Side-chain substitutions in a minibinder against a polyketide cyclase

The target is a polyketide cyclase from Pseudomonadota, or possibly one domain of it: MAKVEYSAVVDGGAERVWDVLKRFGKISQWHPAIPQSVIEDGQPDGLVGCIRRLTLQDGAILREQLLSIDAVNLQFSYRFVEAPLPVDNYVLTVRLIPLTGKDETVILWSATFDTREPDPAGQWTSTIESLIVGGHESLQVYLNQTATA

The starting design is a minibinder of 94 residues: QLLSLEFFAPLLFALNNVIPGFDVTMKDGKLEITPLSDSNPFKAVKRAIKDILNSDDEDDEEKAKKLRKKARKLRKEVYKEFFEERRREERRRQ

Here is the predicted structure of the unmutated complex.
């Protein structure tokens, strides 16, 4: 089992950050490397068990199922149902920690997964980390772009 | 110089999914970079990736480490150009 943990600050209050992230099917609105995202089968966005179907830049499909969402603790998790990379049992957990007295939020990204083939150089672990960091920094850019003057 | 697809596949996946606006593939051991738009801001990204992959006799692991570090910087440059291009388009439509 491989594990990736990444924590960093975004310049945005936790309510605002949560409002963006809780809309599970709307990731394409804030992640510029994901051109299309829809919730499958007309399910309500944010219903536990719903699946978002992502179309990646090269046309590949990534399907992710929401496992938990907790608006009190500002945490949600999801798994890969179908993914164009050779990992199994992938679960990502996202948790927001508001910084007291600041318009800033710490985001903890935590992923666990198995690689289908041995990965002694850690190449797939490094790739998963790159994807998580890219998502975090895309979110920061989006928050800056939509901030009120 | 020919590159091993098996070794570089995880890196190519990362590049394609952390930097918007182009597709990076390997064909016959050579790098192909296809912009998803004709925008000039992506020429620097294409050149930087090719320079690292086609560098001297550095081994594949060293090239991969350099590309992961560079991809983070390149993503920031691409995002900056996205914002500037969007603002220019909005002004043209006024």
């Amino acid at each position: 089992m491989a594990k990736v943990e990444y924590s960093a600050v975004v310049d945005g209050g936790a309510e605002r950050v949560w409002d963006v992230l809780k809309r599970f099917g709307k990731i394409s609105q804030w992640h510029p490397a994901i051109p299309q995202s829809v919730i499958e089968d007309g399910q309500p966005d944010g219903l536990v068990g719903c699946i978002r179907r992502l179309t990646l830049q090269d046309g590949a499909i990534l399907r992710e199922q929401l496992l938990s969402i907790d608006a009190v603790n500002l945490q949600f998790s999801y798994r890969f149902v179908e993914a164009p990379l050779p990992v199994d049992n992938y679960v990502l957990t996202v948790r927001l920690i508001p910084l007291t007295g600041k318009d800033e939020t710490v985001i903890l990204w935590s992923a666990t997964f198995d690689t289908r083939e041995p990965d002694p150089a850690g190449q797939w672990t490094s790739t998963i980390e790159s994807l998580i960091v890219g998502g975090h920094e895309s979110l920061q850019v989006y928050l800056n772009q939509t901030a009120t003057a | 110089q020919l590159l091993s697809l098996e070794f570089f596949a995880p890196l190519l996946f990362a590049l394609n999914n952390v930097i918007p606006g182009f597709d990076v593939t390997m064909k016959d051991g050579k790098l192909e970079i296809t912009p998803l738009s004709d925008s000039n801001p992506f020429k620097a990204v294409k050149r930087a990736i090719k320079d690292i992959l086609n560098s001297d006799d550095e081994d594949d692991e060293e090239k991969a480490k350099k590309l992961r570090k560079k991809a983070r910087k390149l993503r920031k440059e691409v995002y900056k150009e996205f914002f500037e291009e969007r603002r220019r388009e909005e002004r043209r439509r006024q």

All structures and binding outcomes here come from computation, not measurement. The site runs along a helical stretch of the target from Gln123 to Gln145, bordered by loops carrying Pro32, Gln57, Pro84 and Leu85. The binder's first helix lies against target Trp124, Thr127 and Leu131, and the loop after it passes target Gln57. Its third helix follows the target from Gln123 to Val141 and Gln145. Each trial alters the working design, meaning the best so far, and is compared with it.

1. Asparagine goes in place of Tyr79, a third-helix residue that rests against target Pro32, Ser138 and Val141 and hydrogen-bonds to Ser138. Predicted binding is about the same, and tyrosine stays. Asn79 keeps the hydrogen bond and still touches Pro32 and Val141, while new contacts appear elsewhere, including a hydrogen bond from binder Arg87 to target Gln145. The aromatic ring seems dispensable.

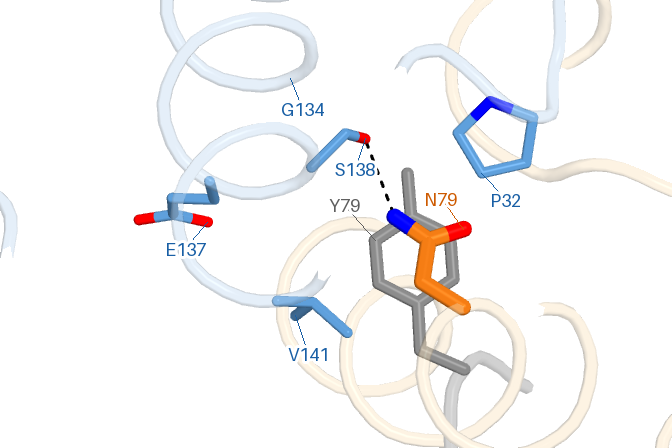
Asparagine (orange) in place of Tyr79 (gray), with target Pro32, Ser138 and Val141 among the residues in blue. Only one of the repeated predictions is pictured each time, with dashes for its possible hydrogen bonds; a bond that most other predictions lack is treated as absent in the text.

2. This trial puts phenylalanine in place of Tyr79, removing the hydroxyl that bonds to target Ser138, and lysine in place of Arg86, which has no steady target contact. The calculation finds little difference, so neither is kept. Phe79 covers the same target residues without the hydrogen bond, Lys86 finds no lasting partner, and binder Val18 loses touch with target Ser130. The hydroxyl probably adds little.

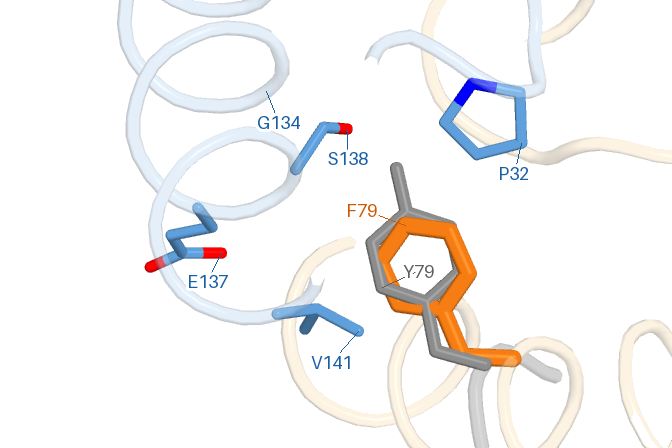
Phenylalanine in place of Tyr79, beside target Pro32, Ser138 and Val141.

3. Tryptophan in place of Pro10 comes with asparagine in place of Arg68. The proline sits against target Gln123 and Trp124, its backbone bonded to Thr127; the arginine hydrogen-bonds to target Gln123 and Thr127 and touches Ser126. The pair is predicted to destabilize the complex greatly and is dropped. The model cannot place this binder reliably. Crowding by tryptophan or asparagine's short reach could be responsible, but the trial cannot separate them.

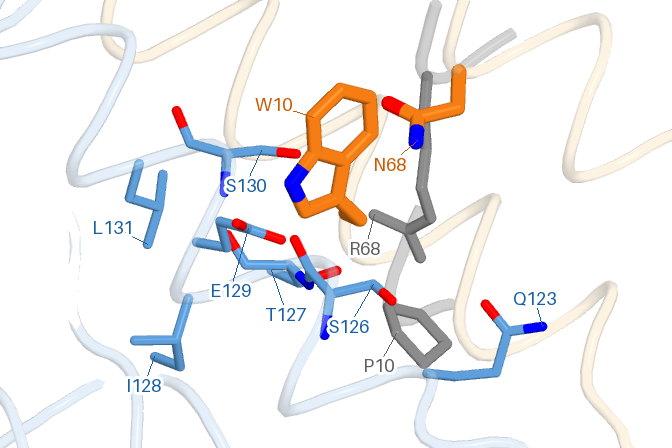
Tryptophan in place of Pro10 and asparagine in place of Arg68, overlaid on the earlier design's pose near target Gln123, Ser126 and Thr127.

4. Glutamine goes in place of Arg75, which touches target Gly134 and forms a salt bridge with Glu137, and tryptophan in place of Phe83, which lies against target Val141 and Gln145. Predicted binding is stronger, and both enter the working design. Gln75 hydrogen-bonds to target Ser138 and the Gly134 backbone, while Trp83 only grazes target Gln29, Pro32 and Val141. Binder Lys76 now pairs with Glu137, and binder Arg87 bonds to Gln145. The rearranged polar contacts may explain the gain, though neither substitution can be credited alone.

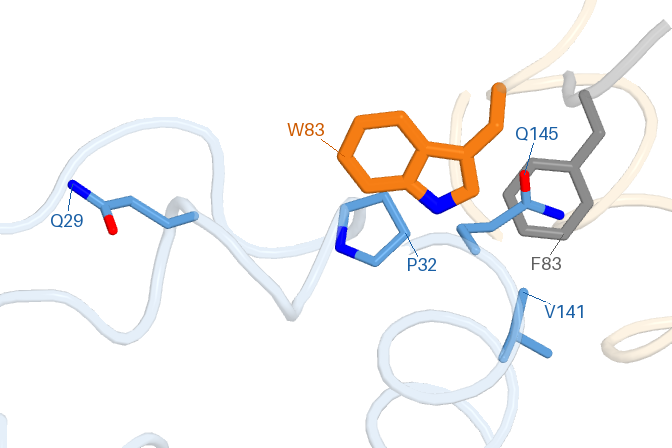
Tryptophan in place of Phe83, with target Gln29, Pro32, Val141 and Gln145.

5. Serine is tried in place of Arg68, which hydrogen-bonds to target Thr127 and to both the backbone and side chain of Gln123. By the model, the variant is far less likely to bind, so arginine stays. No dependable bound arrangement emerges. Serine is probably too short to reach the groups served by arginine's long chain and guanidinium tip.

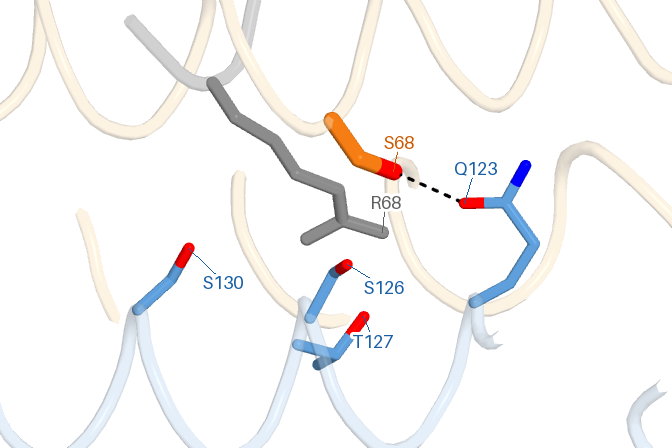
Serine in place of Arg68, with target Gln123, Ser126, Thr127 and Ser130.

6. Valine goes in place of Pro10, the first-helix residue nestled against target Gln123 and Trp124. The calculation strongly disfavors it, and proline remains. The binder's position becomes uncertain. Since the two residues are similar in size, proline's ring shape or its restraint on the backbone may matter more than bulk.

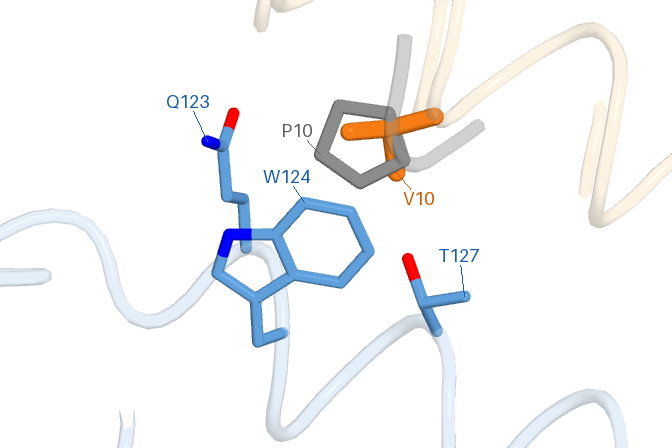
Valine in place of Pro10, next to target Gln123, Trp124 and Thr127.

7. Methionine in place of Lys76 is combined with arginine in place of Tyr79. The lysine forms a salt bridge with target Glu137, and the tyrosine lies among target Pro32, Ser138 and Val141, now bonding to the backbone of Trp30 as well. Predicted binding is much weaker, and both are discarded. With no trustworthy model of the complex, the cause is open: it could be the removed salt bridge, a charge brought onto a largely nonpolar patch, or both.

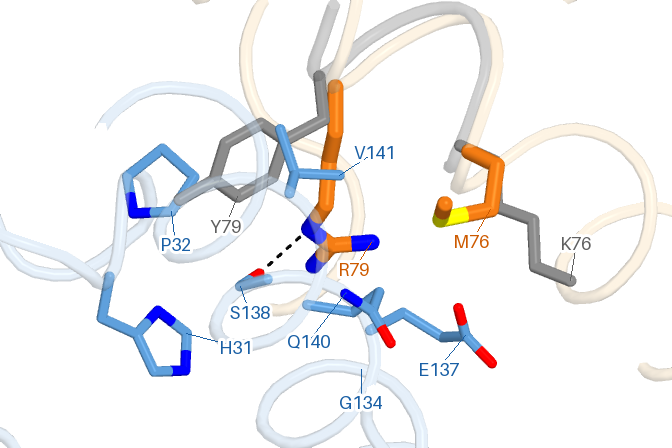
Methionine in place of Lys76 and arginine in place of Tyr79, near target Pro32, Glu137, Ser138 and Val141.

8. Leucine goes in place of Val18, which touches target Leu131 from the end of the first helix. This is predicted to destabilize the complex substantially, so valine is retained. Leu18 reaches target Ser130 as well as Leu131, but binder Phe13 loses contact with target Thr127. The longer side chain may nudge the helix out of its seat.

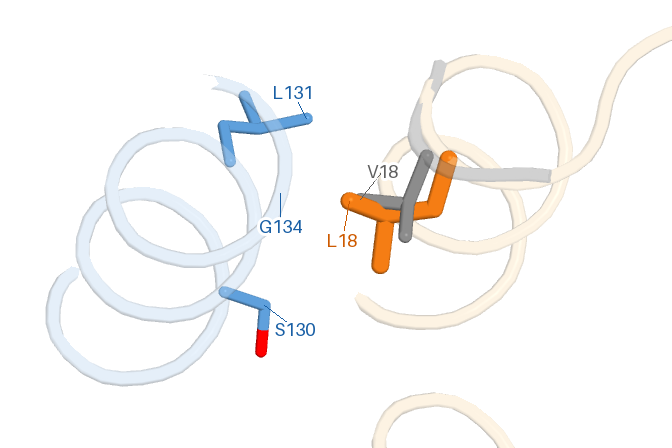
Leucine in place of Val18, with target Ser130, Leu131 and Gly134.

9. Alanine is put in place of Asn16, whose backbone hydrogen-bonds to target Gln57. The model makes binding much less likely, and asparagine stays. The variant has no well-defined placement on the target. Alanine could offer the same backbone bond, so the contacts do not explain this result.

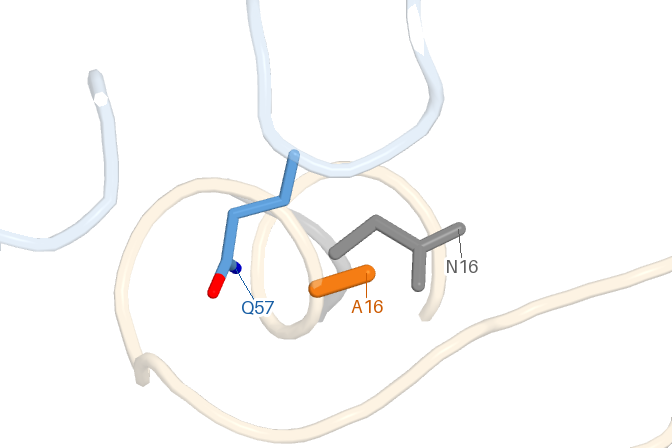
Alanine in place of Asn16, beside target Gln57.

10. Threonine goes in place of Phe13 and histidine in place of Gly21. The phenylalanine sits among target Pro84, Leu85, Trp124, Thr127 and Leu131, and the glycine's backbone bonds to target Gln57. The combination is heavily disfavored by the calculation and is not kept. No reliable bound structure results. A small polar threonine would probably leave the hydrophobic pocket underfilled, and histidine might strain the binder's loop, but their shares are unknown.

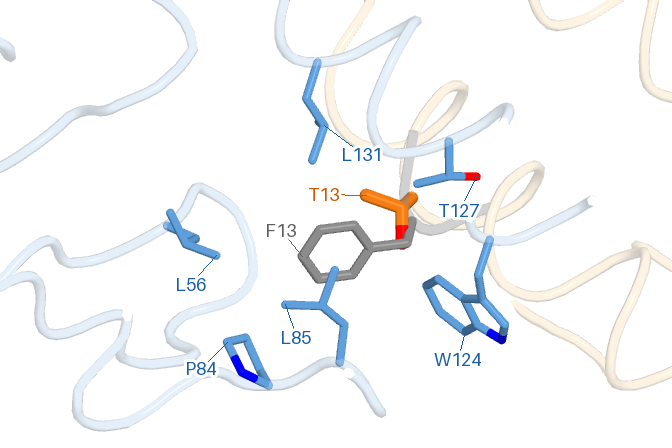
Threonine in place of Phe13, overlaid on the earlier design's pose among target Leu56, Pro84, Leu85, Trp124, Thr127 and Leu131.

11. Serine in place of Ala14 adds a hydroxyl to a methyl group that rests on target Thr127. Predicted binding is far weaker, and alanine remains. Ser14 only brushes target Thr127 and Ser130, and binder Phe13 also loses its contact with Thr127. This close approach between helices seems to have little tolerance for an extra polar group.

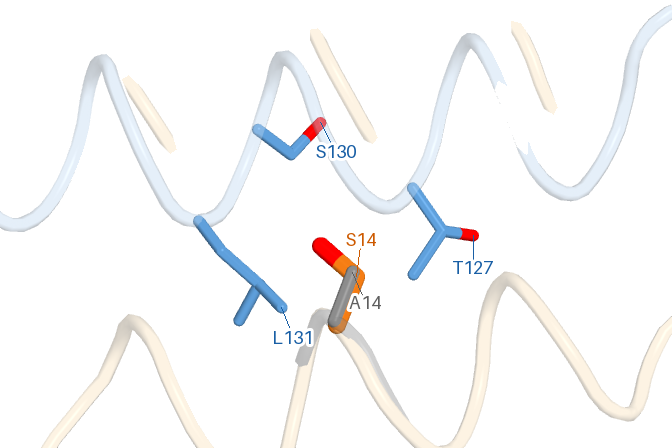
Serine in place of Ala14, with target Thr127, Ser130 and Leu131.

12. Glycine is tried in place of Pro10, removing the ring that meets target Gln123 and Trp124. The substitution is predicted to destabilize the complex severely and is set aside. The model settles on no convincing placement. With both valine and glycine disfavored, the likeliest reading is that this position needs proline's compact, rigid shape.

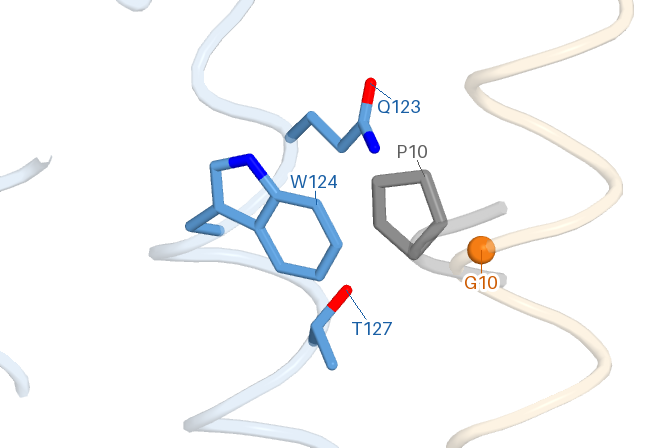
Glycine in place of Pro10, near target Gln123, Trp124 and Thr127.

13. Isoleucine goes in place of Tyr79, which contacts target Pro32, Ser138 and Val141 and hydrogen-bonds to Trp30 and Ser138. The calculation favors it, and it joins the working design. Ile79 touches target Pro32, Glu137, Ser138 and Val141. Binder Lys80 now reaches target Val141, and binder Asn17 reaches target Leu56. Binder Gln75 trades its hydrogen bonds for contact with Glu137, while binder Lys76 lies less closely against that glutamate but keeps its salt bridge. Since asparagine and phenylalanine made little difference in the earlier background, the benefit may come from the fit of a compact, branched hydrocarbon.

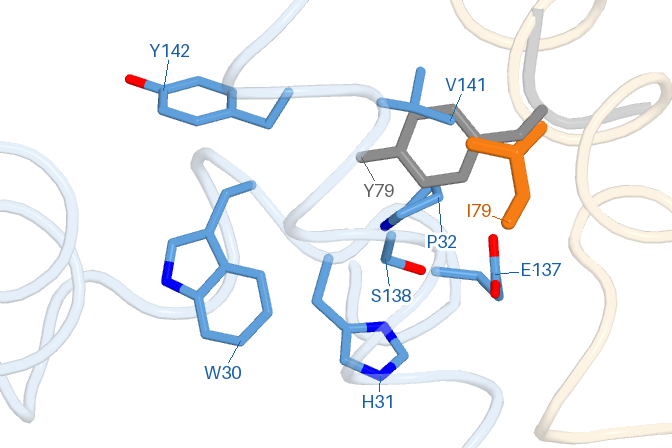
Isoleucine in place of Tyr79, among target Trp30, Pro32, Glu137, Ser138 and Val141.

14. Aspartate is put in place of Gln75, which now lies against target Glu137. By the model, this variant is much less likely to bind, so glutamine stays. Asp75 holds no steady contact, and binder Phe13, Arg68 and Arg72 lose interactions with target Thr127, Gln123 and Val133, respectively. Repulsion from Glu137 is a plausible cause, given that the position accommodates positive arginine and neutral glutamine.

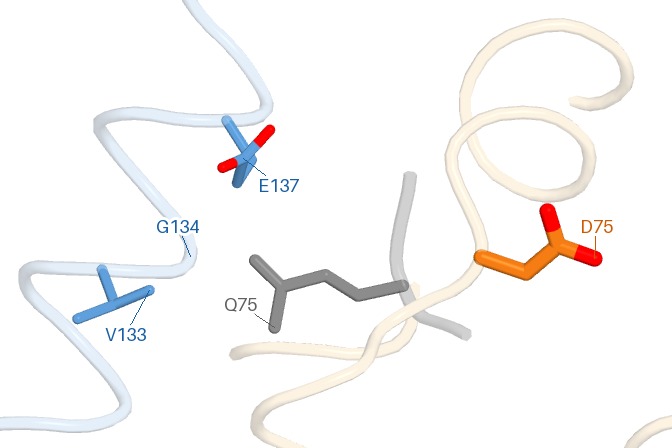
Aspartate in place of Gln75, with target Val133, Gly134 and Glu137.

15. Glutamine goes in place of Gly21, the loop residue whose backbone bonds to target Gln57. Predicted binding is far weaker, and glycine is retained. The binder cannot be positioned with confidence. Glycine allows backbone angles that other residues resist, so the loop may depend on it, which would also fit the histidine variant in trial 10.

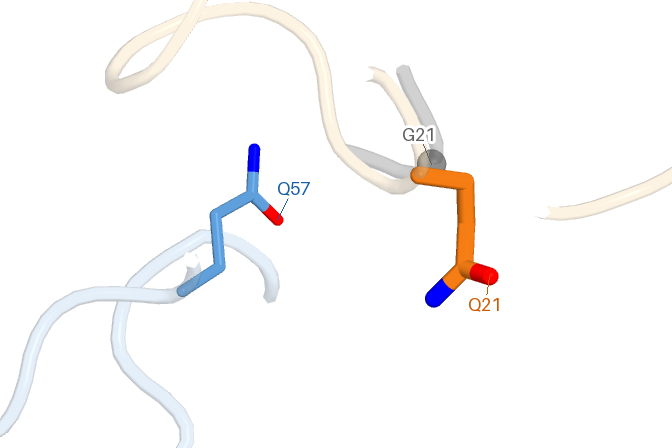
Glutamine in place of Gly21, beside target Gln57.

16. Leucine is tried in place of Ile19, another loop residue that meets target Gln57 through its backbone. It is predicted to stabilize the complex and is carried forward. Leu19 keeps that bond, the backbone of binder Phe22 gains one to Gln57, and binder Asn17 shifts from target Leu56 to Leu131. Moving the side chain's branch away from the backbone may let the loop settle better around Gln57.

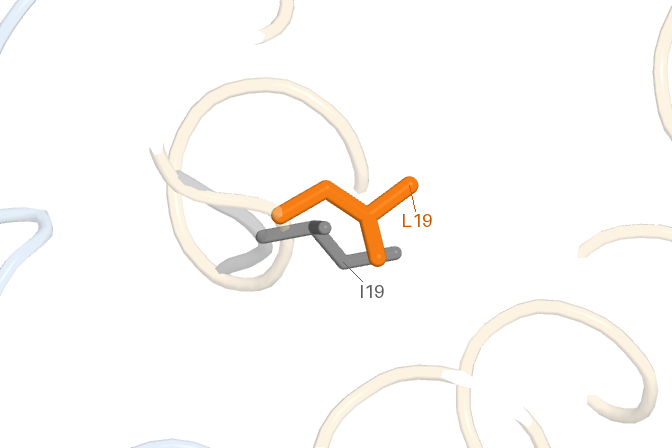
Leucine in place of Ile19, with no target residue near enough to be drawn.

17. Phenylalanine goes in place of Arg68, which still hydrogen-bonds to target Gln123 and Thr127 and touches Ser126. The calculation disfavors it by a wide margin, and arginine remains. Phe68 merely skims target Thr127 and Ser130. Although binder Phe7 gains a backbone bond to Gln123, binder Phe13 and Ala14 lose Thr127, and binder Gln75 loses target Glu137. Together with the serine result, this suggests that the position needs both reach and hydrogen-bond donors.

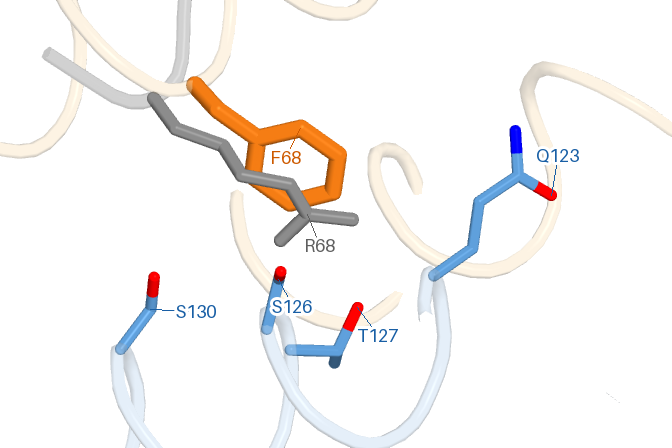
Phenylalanine in place of Arg68, near target Gln123, Ser126, Thr127 and Ser130.

18. Isoleucine is put in place of Phe22, a first-strand residue whose backbone bonds to target Gln57. Predicted binding is stronger, and the substitution is kept. Ile22 preserves the bond, and binder Val18 gains contact with target Gly134. The effect is probably indirect: beta-branched residues suit strands, and isoleucine may steady this part of the binder's fold.

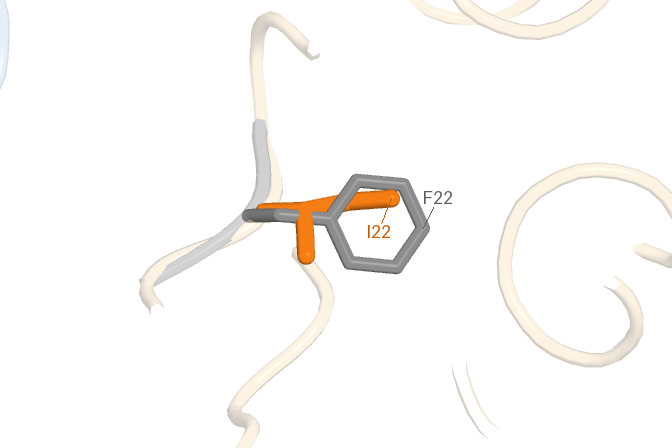
Isoleucine in place of Phe22, with no target residue close enough to appear.

The best design overall carries Leu19, Ile22, Gln75, Ile79 and Trp83, and its sequence is: QLLSLEFFAPLLFALNNVLPGIDVTMKDGKLEITPLSDSNPFKAVKRAIKDILNSDDEDDEEKAKKLRKKARKLQKEVIKEFWEERRREERRRQ

Its predicted binding is much stronger than that of the starting design, and its interface is modelled with confidence.

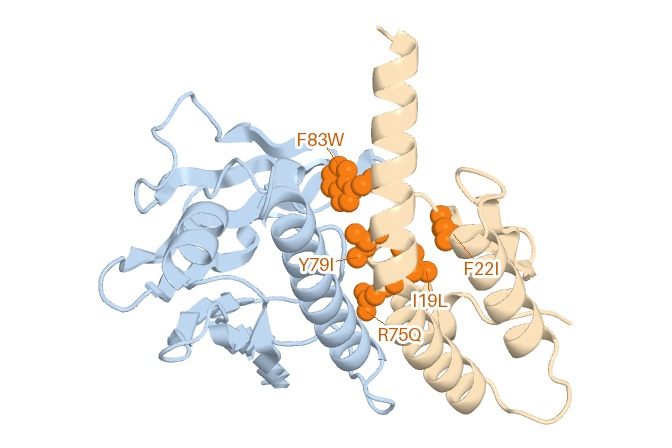
The whole final complex, with the target in pale blue, the binder in pale orange and the side chains that differ from the start as orange spheres.

Against this target, the predictions favor a closely fitted first helix. It has proline at binder position 10 against target Gln123 and Trp124, alanine at 14 against Thr127, and valine at 18 against Leu131. Even modest changes to these three are strongly disfavored. Binder Phe13 fills the hydrophobic pocket formed by target Leu56, Pro84, Leu85, Trp124 and Leu131 and looks worth keeping, although it is never changed alone.

Around target Gln57, the binder makes its hydrogen bonds through the backbone, so side chains appear to matter for the shape they give the chain. The calculation favors asparagine at 16, leucine at 19, glycine at 21 and isoleucine at 22.

On the binder's third helix, the predictions favor arginine at 68 to bond with target Gln123 and Thr127, and a branched hydrophobic residue at 79 between target Pro32 and Val141. Neutral or positive residues, here Gln75 and Lys76, suit the surroundings of target Glu137, while binder Trp83 is supported only as a pair with Gln75. The substitutions to avoid, by the model, are a negative charge at 75, a short or nonpolar residue at 68, a bulky replacement for Gly21, alanine at 16, and added size or polarity where the first helix fits most tightly.